The target is the dinitrogenase iron-molybdenum cofactor biosynthesis protein from the Terrabacteria group.

Target sequence: MRIAIPVQNNTKDTKVSTSFGRSPYFLIFDIKENVTQYIVNTAKDAQGGAGIKASQIIIDNKADVVITPQCGNNAYEVLKEAGIEVLESKGDIVEKNIIYYQNQKLNSLTDVHAGFHGAK

Starting nanobody, numbered sequentially along the chain: QVQLQESGGGLVQPGGSLRLSCAASGTISNIFLMGWYRQAPGKERELVASISLSGYSAYAESVEGRFTISRDNVKNTLYLQMNSLKPEDTAMYYCRDSSGSSWGQGTQVTVSS

Predicted structure:
């Protein structure tokens, strides 16, 4: 199980980013291997389609789950088509969001931001 | 990879308390996720409580407010303080780290009048 989270920087006290597609980094946590990686989000500077490009980066890093405060509709569809679960973060503390995932305390992003109303 | 050994189970009356221990064969100070699971007869194992490296915790709804998970990274031990015990808490209890390599024998908790 590999969890992907958009984050503001590449330090262990980093916070969840409010932007998915233009997040500076993605944190990838492999639960089984107990390994954290920080991936530079090269999509953050894209002229367009940053969310779709960021979704491909998540897919290429073999994430099973994305935990994010928001996600554009096109990015969501790319992730869903790849079989990646997309959950809404609660607060900006990375460790809390991971423990909430483990205990099934996070809601699906579509349950909270139906249609285009929650997209960025 | 660490090996985990559960202890502290027993027979207790409803409303009573127990403290379960999970002794690790090595250091747990670098293990991000640890948790307690339980399995009642004829049921699947369920996650009861989880704790992160920094001490953030979460609980199954059925035990929230009654159980407290904690970890001692110096003693390499995980704990479950179980208060206000109910007959439905009767189960075999297991500890597990995030690697999840194998289950131990567990420790039996029986809550009976």
């Amino acid at each position: 199980m590999r969890i992907a989270i958009p984050v503001q920087n590449n330090t262990k006290d980093t916070k969840v980013s409010t932007s998915f597609g233009r997040s500076p980094y993605f944190l990838i946590f492999d639960i089984k291997e107990n390994v954290t990686q920080y991936i530079v989000n090269t999509a953050k500077d894209a002229q367009g389609g940053a969310g779709i490009k960021a979704s491909q980066i998540i897919i290429d890093n073999k994430a099973d789950v994305v935990i994010t405060p928001q996600c554009g509709n096109n990015a969501y569809e790319v992730l869903k088509e790849a079989g990646i679960e997309v959950l809404e973060s609660k607060g900006d503390i990375v460790e809390k969001n991971i423990i909430y995932y483990q205990n099934q305390k996070l809601n699906s992003l579509t349950d909270v931001h139906a249609g285009f109303h929650g997209a960025k | 990879q660490v090996q985990l050994q559960e202890s502290g189970g027993g027979l207790v009356q409803p409303g009573g308390s127990l403290r379960l221990s999970c002794a690790a064969s090595g250091t747990i100070s670098n293990i991000f996720l640890m948790g307690w699971y339980r399995q009642a007869p004829g049921k699947e194992r369920e996650l009861v409580a989880s704790i992160s490296l920094s001490g953030y915790s979460a609980y199954a709804e059925s035990v929230e407010g009654r159980f407290t998970i904690s970890r001692d990274n110096v003693k390499n031990t995980l704990y479950l303080q179980m208060n206000s015990l109910k007959p439905e808490d009767t189960a075999m209890y297991y500890c597990r780290d995030s690697s999840g390599s194998s289950w131990g024998q567990g420790t039996q908790v029986t809550v009976s009048s």

Every structure, gain, loss and neutral effect described here is computed rather than measured.

## Mutant 1: S50N

S50N comes out ahead of the starting design in the prediction. In the binder's CDR2, Ser50 rests against target Ile99 and hydrogen-bonds to Asn103. Asn50 keeps these contacts and adds hydrogen bonds to Gln102 and the Ile99 backbone, probably because its longer amide can both donate and accept along this helix. The backbones of binder Ala58 and Ala60 also bond to Asn103. This mutant becomes the parent.

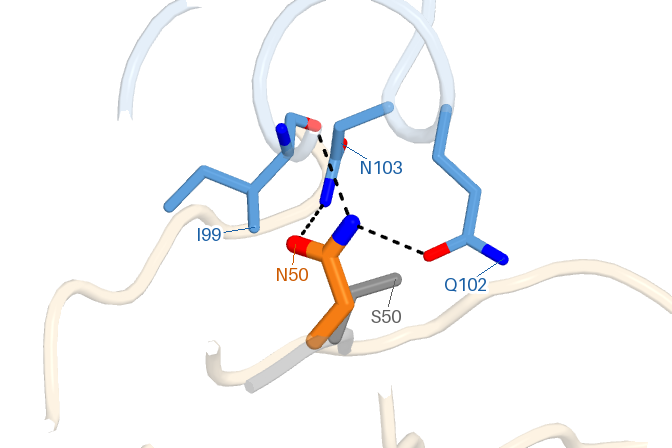
S50N beside target Ile99, Gln102 and Asn103, with the old side chain gray, the new one orange and target residues blue. Dashes in these pictures mark polar contacts in a single prediction; the description keeps to bonds found in a majority of the models.

## Mutant 2: S54Y

The predicted effect of S54Y is strongly negative. Ser54, in CDR2, hydrogen-bonds to target Glu95 through both side chain and backbone, whereas tyrosine merely leans against it. The carboxylate appears to need a compact donor here.

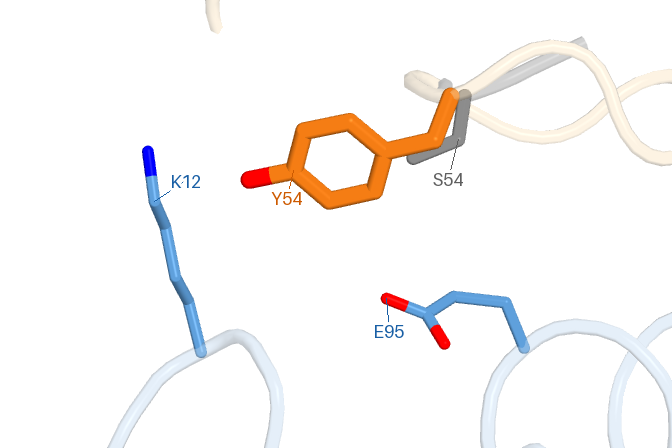
S54Y with target Lys12 and Glu95.

## Mutant 3: S52L

S52L comes out far behind in the prediction. Binder Ser52 also hydrogen-bonds to target Glu95, which the bulkier, nonpolar leucine side chain cannot do. The mutant cannot be placed reliably on the target, so its contacts are unknown.

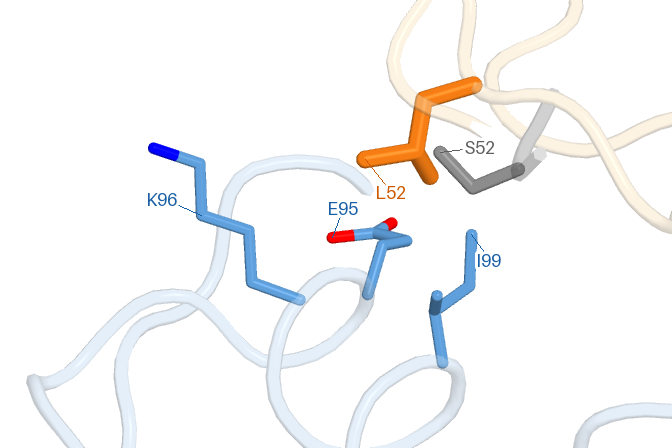
S52L with target Glu95, Lys96 and Ile99.

## Mutant 4: F32V+Y56G+Y59F

For F32V+Y56G+Y59F, the predicted effect is heavily negative. In CDR1, Phe32 lies against target Phe29, Glu95 and Ile98 and bonds through its backbone to Asn34; valine retains only Glu95. Gly56 gives up the tyrosine's contacts with target Ile93, Glu95 and Lys96, and Phe59 loses the backbone bond to Lys105. The binder settles in a different position. Lost nonpolar surface is a plausible cause, but no single change can be blamed.

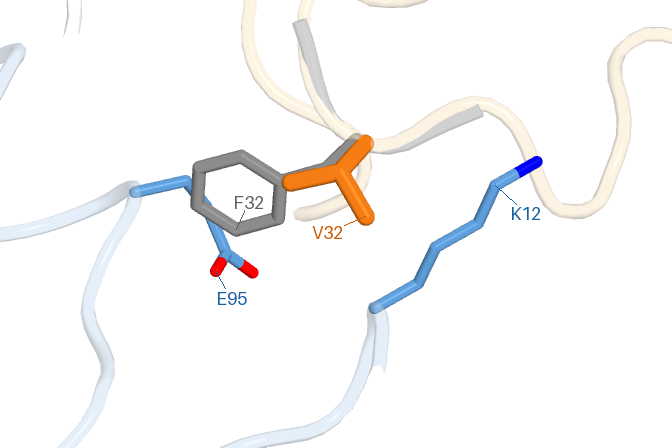
F32V with target Lys12 and Glu95, the parent laid onto the mutant's pose.

## Mutant 5: S98Q

S98Q comes out about level with the parent in the prediction. Like serine, glutamine at this CDR3 position hydrogen-bonds to the backbone of target Ile31, and it also reaches Asn34. However, the backbone bonds from binder Phe32 to Asn34 and from Ala60 to Asn103 disappear, perhaps cancelling the gain. The change is not kept.

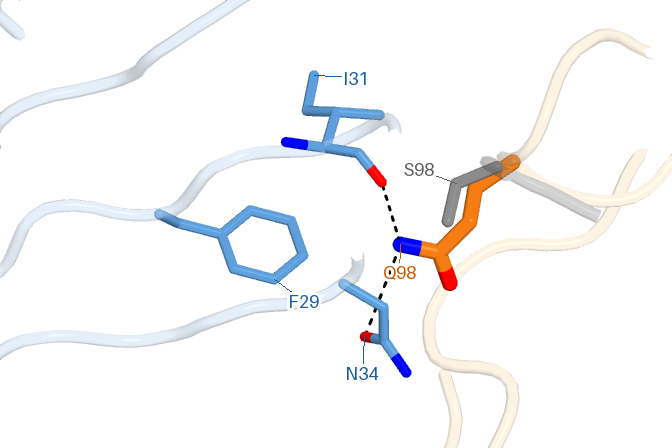
S98Q with target Phe29, Ile31 and Asn34.

## Mutant 6: Y56H

The prediction puts Y56H behind. Histidine at this CDR2 position meets the same target residues as tyrosine: Ile93, Glu95 and Lys96. The contacts alone do not explain the loss, though a smaller, more polar ring may cover this patch less well.

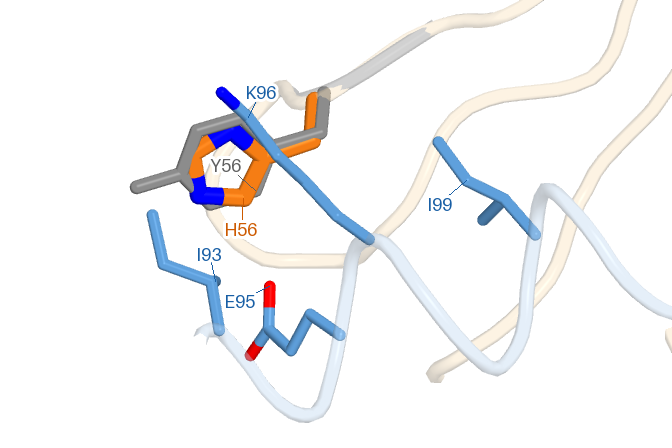
Y56H with target Ile93, Glu95, Lys96 and Ile99.

## Mutant 7: S52N

S52N has a negative predicted effect. Asparagine preserves the hydrogen bond to target Glu95 but not serine's close fit against it. The binder moves, and CDR1 rearranges: Asn30 and Phe32 lose their backbone bonds to target Asn34, while Leu33 gains one. Hydrogen bonding alone thus seems insufficient at position 52.

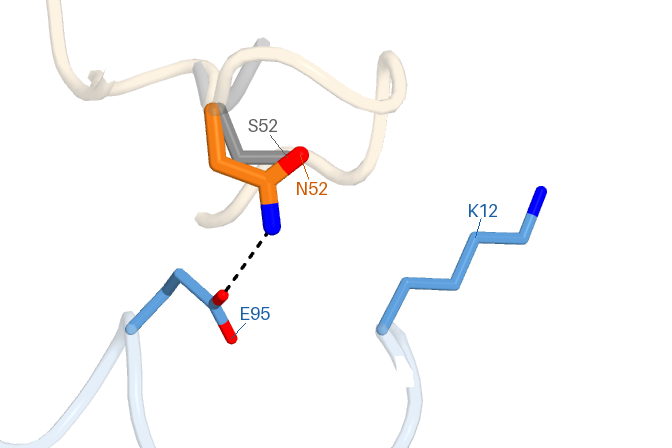
S52N with target Lys12 and Glu95, the parent laid onto the mutant's pose.

## Mutant 8: I31V+Y59R+S99Y

I31V+Y59R+S99Y falls behind in the prediction. Binder residue 31 only grazes target Asn34 before and after, and Arg59 keeps the backbone bond to Lys105. Tyr99 replaces a peripheral CDR3 serine and hydrogen-bonds to Asn34. Meanwhile, binder Asn30, Ala58 and Ser98 lose their bonds to target Asn34, Asn103 and Ile31, respectively, which may outweigh the new contact.

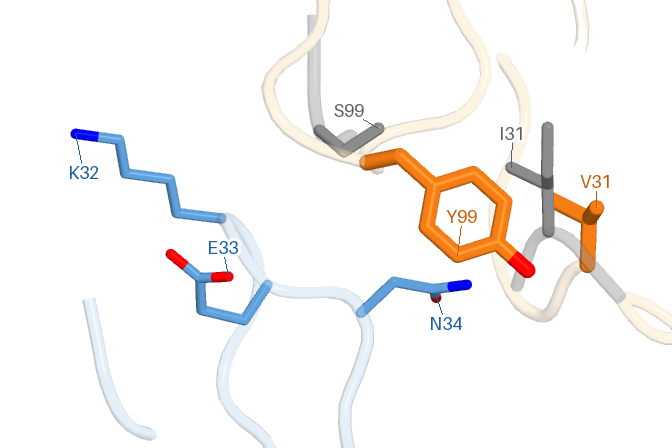
S99Y and I31V with target Lys32, Glu33 and Asn34.

## Mutant 9: I51T

The predicted effect of I51T is essentially neutral. Either side chain at this CDR2 position only brushes target Ile99, so the added hydroxyl apparently finds little to do. The parent is retained.

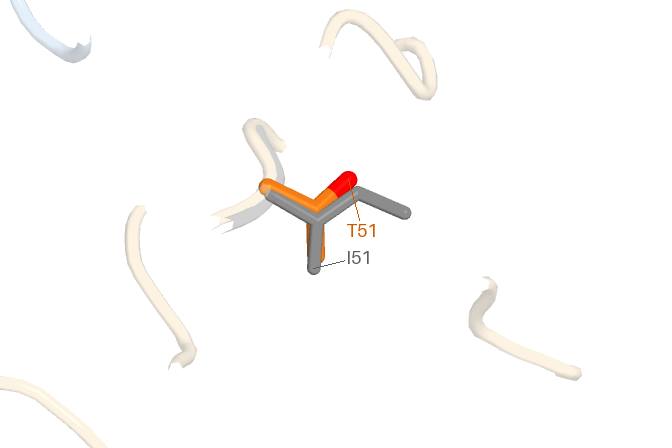
I51T, with no target residue near enough to be drawn.

## Mutant 10: N50L+S98I+S99K

N50L+S98I+S99K ends up far behind in the prediction. Leu50 forfeits the hydrogen bonds to target Ile99, Gln102 and Asn103. Ile98 trades the bond to the target's Ile31 backbone for contact with Asn34, and Lys99 lies against Glu33 and Asn34. Removing polar side chains from their partners probably matters, although the changes are not tested separately.

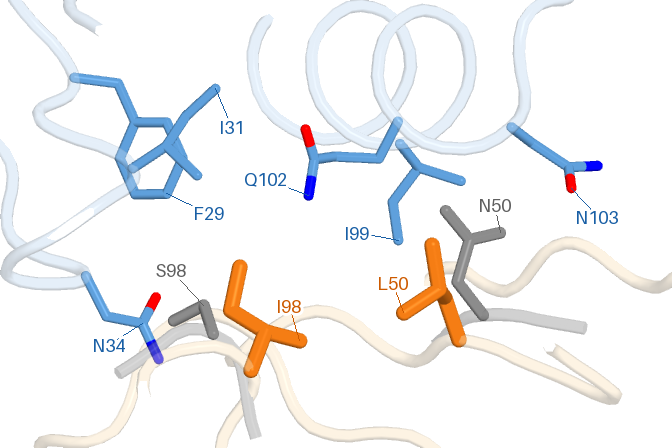
S98I and N50L with target Phe29, Ile31, Asn34, Ile99, Gln102 and Asn103.

## Mutant 11: L53Q+A58Y+S99D

The predicted effect of L53Q+A58Y+S99D is negative. Gln53, like leucine, hardly reaches target Glu95. Ala58 sits against target Tyr100 and Asn103 and bonds to the latter through its backbone, whereas Tyr58 contacts Gln102 instead. Asp99 forms a salt bridge with target Lys12, but the binder is repositioned and CDR1 loses contact with Phe29 and its backbone bonds to Asn34. The new charge pair apparently does not compensate.

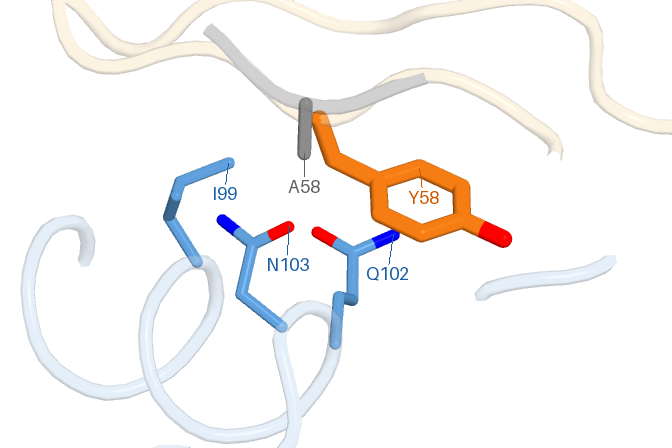
A58Y with target Ile99, Gln102 and Asn103, the parent laid onto the mutant's pose.

## Mutant 12: L53S

L53S comes out behind in the prediction. Neither residue makes more than glancing contact with target Glu95, so direct contacts offer no explanation. Binder Ala58 loses its backbone bond to Asn103, suggesting that Leu53 may help shape CDR2.

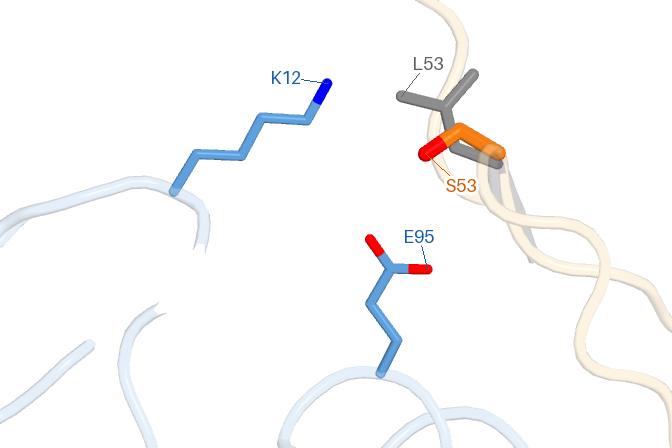
L53S with target Lys12 and Glu95.

## Mutant 13: S98N

For S98N, the predicted effect is positive. Asparagine keeps serine's hydrogen bond to the backbone of target Ile31 and adds one to Asn34. Glutamine makes the same contacts but loses bonds elsewhere; the shorter amide seems to fit without that cost. This mutant becomes the parent.

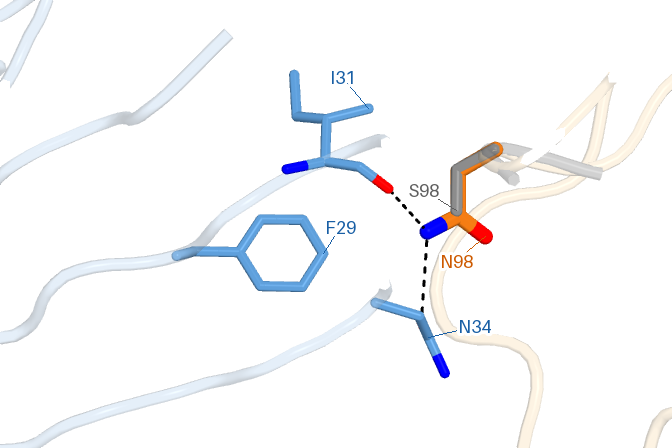
S98N with target Phe29, Ile31 and Asn34.

## Mutant 14: L33G+Y56Q+A58Y

The prediction places L33G+Y56Q+A58Y far behind. In the parent, Leu33 covers target Phe29, Ile98 and Ile99, Tyr56 covers Ile93, Glu95 and Lys96, and Ala58 nestles against Tyr100 and Asn103. The mutant has no dependable binding arrangement. Removing nonpolar surface while enlarging a closely held residue could account for this.

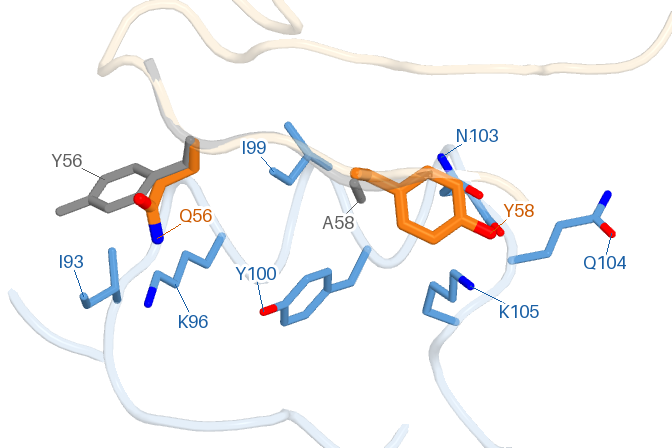
A58Y and Y56Q with target Ile93, Lys96, Ile99, Tyr100 and Asn103 through Lys105, the mutant laid onto the parent's pose.

## Mutant 15: F32L+Y59Q+G100S

F32L+Y59Q+G100S comes out ahead in the prediction. Leu32 gives up target Ile98 but keeps Phe29, Glu95 and the backbone bond to Asn34. Gln59 preserves the backbone bond to Lys105. Where Gly100 has no stable contact, Ser100 bonds through its backbone to target Lys32, and neighboring Ser99 bonds to that residue's backbone. Binder Leu33 also reaches Gln102, and Ala58 reaches Lys105. Firmer CDR3 anchoring may contribute, but the credit cannot be divided. All three changes are carried forward.

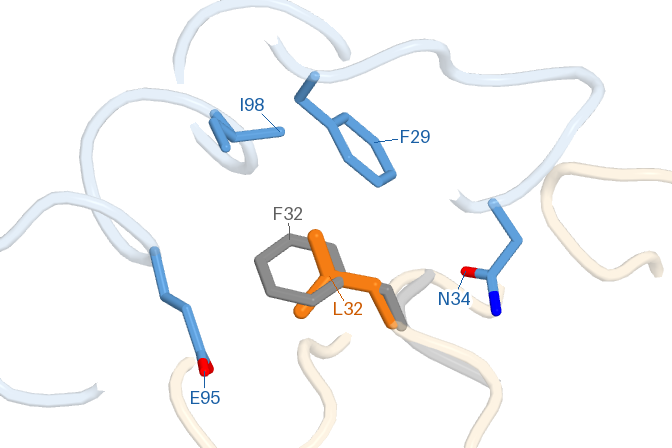
F32L with target Phe29, Asn34, Glu95 and Ile98.

## Mutant 16: Y56P

Y56P has a strongly negative predicted effect. Proline touches target Lys96 and Ile99 but abandons Ile93 and Glu95. The binder shifts, and CDR1 loses Phe29 and its backbone bonds to Asn34. As with histidine, reduced coverage may be responsible, and proline additionally constrains the backbone.

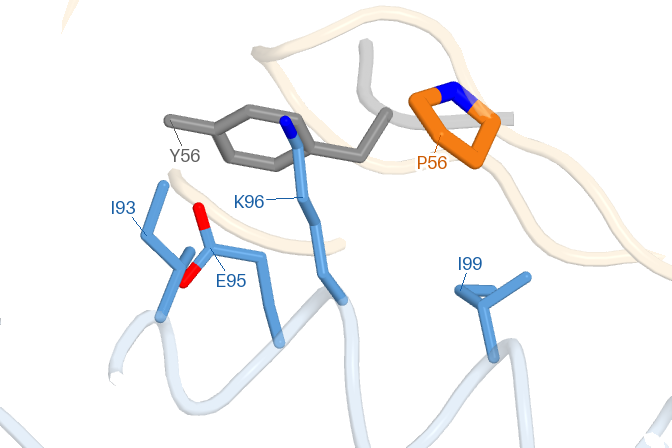
Y56P with target Ile93, Glu95, Lys96 and Ile99.

## Mutant 17: S52T

S52T comes out far behind in the prediction. Threonine keeps serine's hydrogen bond to target Glu95 and its contact with Ile99. Yet binder Leu33 loses Ile99, Asn50 loses its bond to the Ile99 backbone, and framework Leu47 loses Gln102. Together with leucine and asparagine, this suggests that position 52 has little room for anything larger than serine.

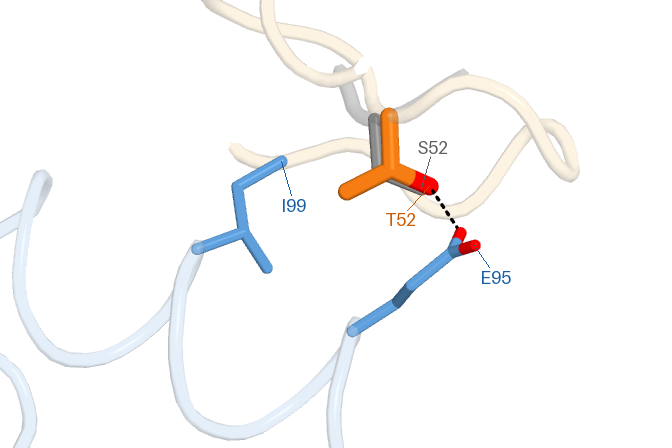
S52T with target Glu95 and Ile99.

## The final design and the target's preferences

The best design is mutant 15, which carries F32L+S50N+Y59Q+S98N+G100S. It comes out far ahead of the start in the prediction, with a confidently modelled interface.

Final sequence: QVQLQESGGGLVQPGGSLRLSCAASGTISNILLMGWYRQAPGKERELVANISLSGYSAQAESVEGRFTISRDNVKNTLYLQMNSLKPEDTAMYYCRDNSSSSWGQGTQVTVSS

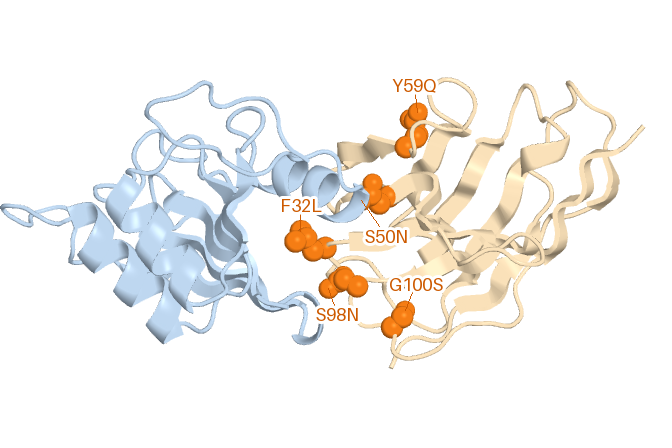
The final complex, with the target pale blue, the binder pale orange and side chains that differ from the start as orange spheres.

The predictions favor small hydroxyl side chains at binder positions 52 and 54, facing target Glu95, and short amides at 50 and 98. Asn50 bonds to target Ile99, Gln102 and Asn103, while Asn98 links target Ile31 and Asn34. Around these polar anchors, binder Leu32 and Leu33 cover the nonpolar patch of Phe29, Ile98 and Ile99, and Tyr56 spans Ile93, Glu95 and Lys96. Backbone bonds from CDR1 to Asn34, CDR2 to Asn103 and Lys105, and CDR3 to Lys32 complete the interface.

The predictions disfavor enlarging Ser52 or Ser54, shrinking Tyr56, and replacing Leu53 with serine. Evidence against glycine at 33, leucine at 50 or tyrosine at 58 comes only from combined changes and is less certain. Overall, the favored changes add hydrogen bonds while leaving the existing ones largely in place.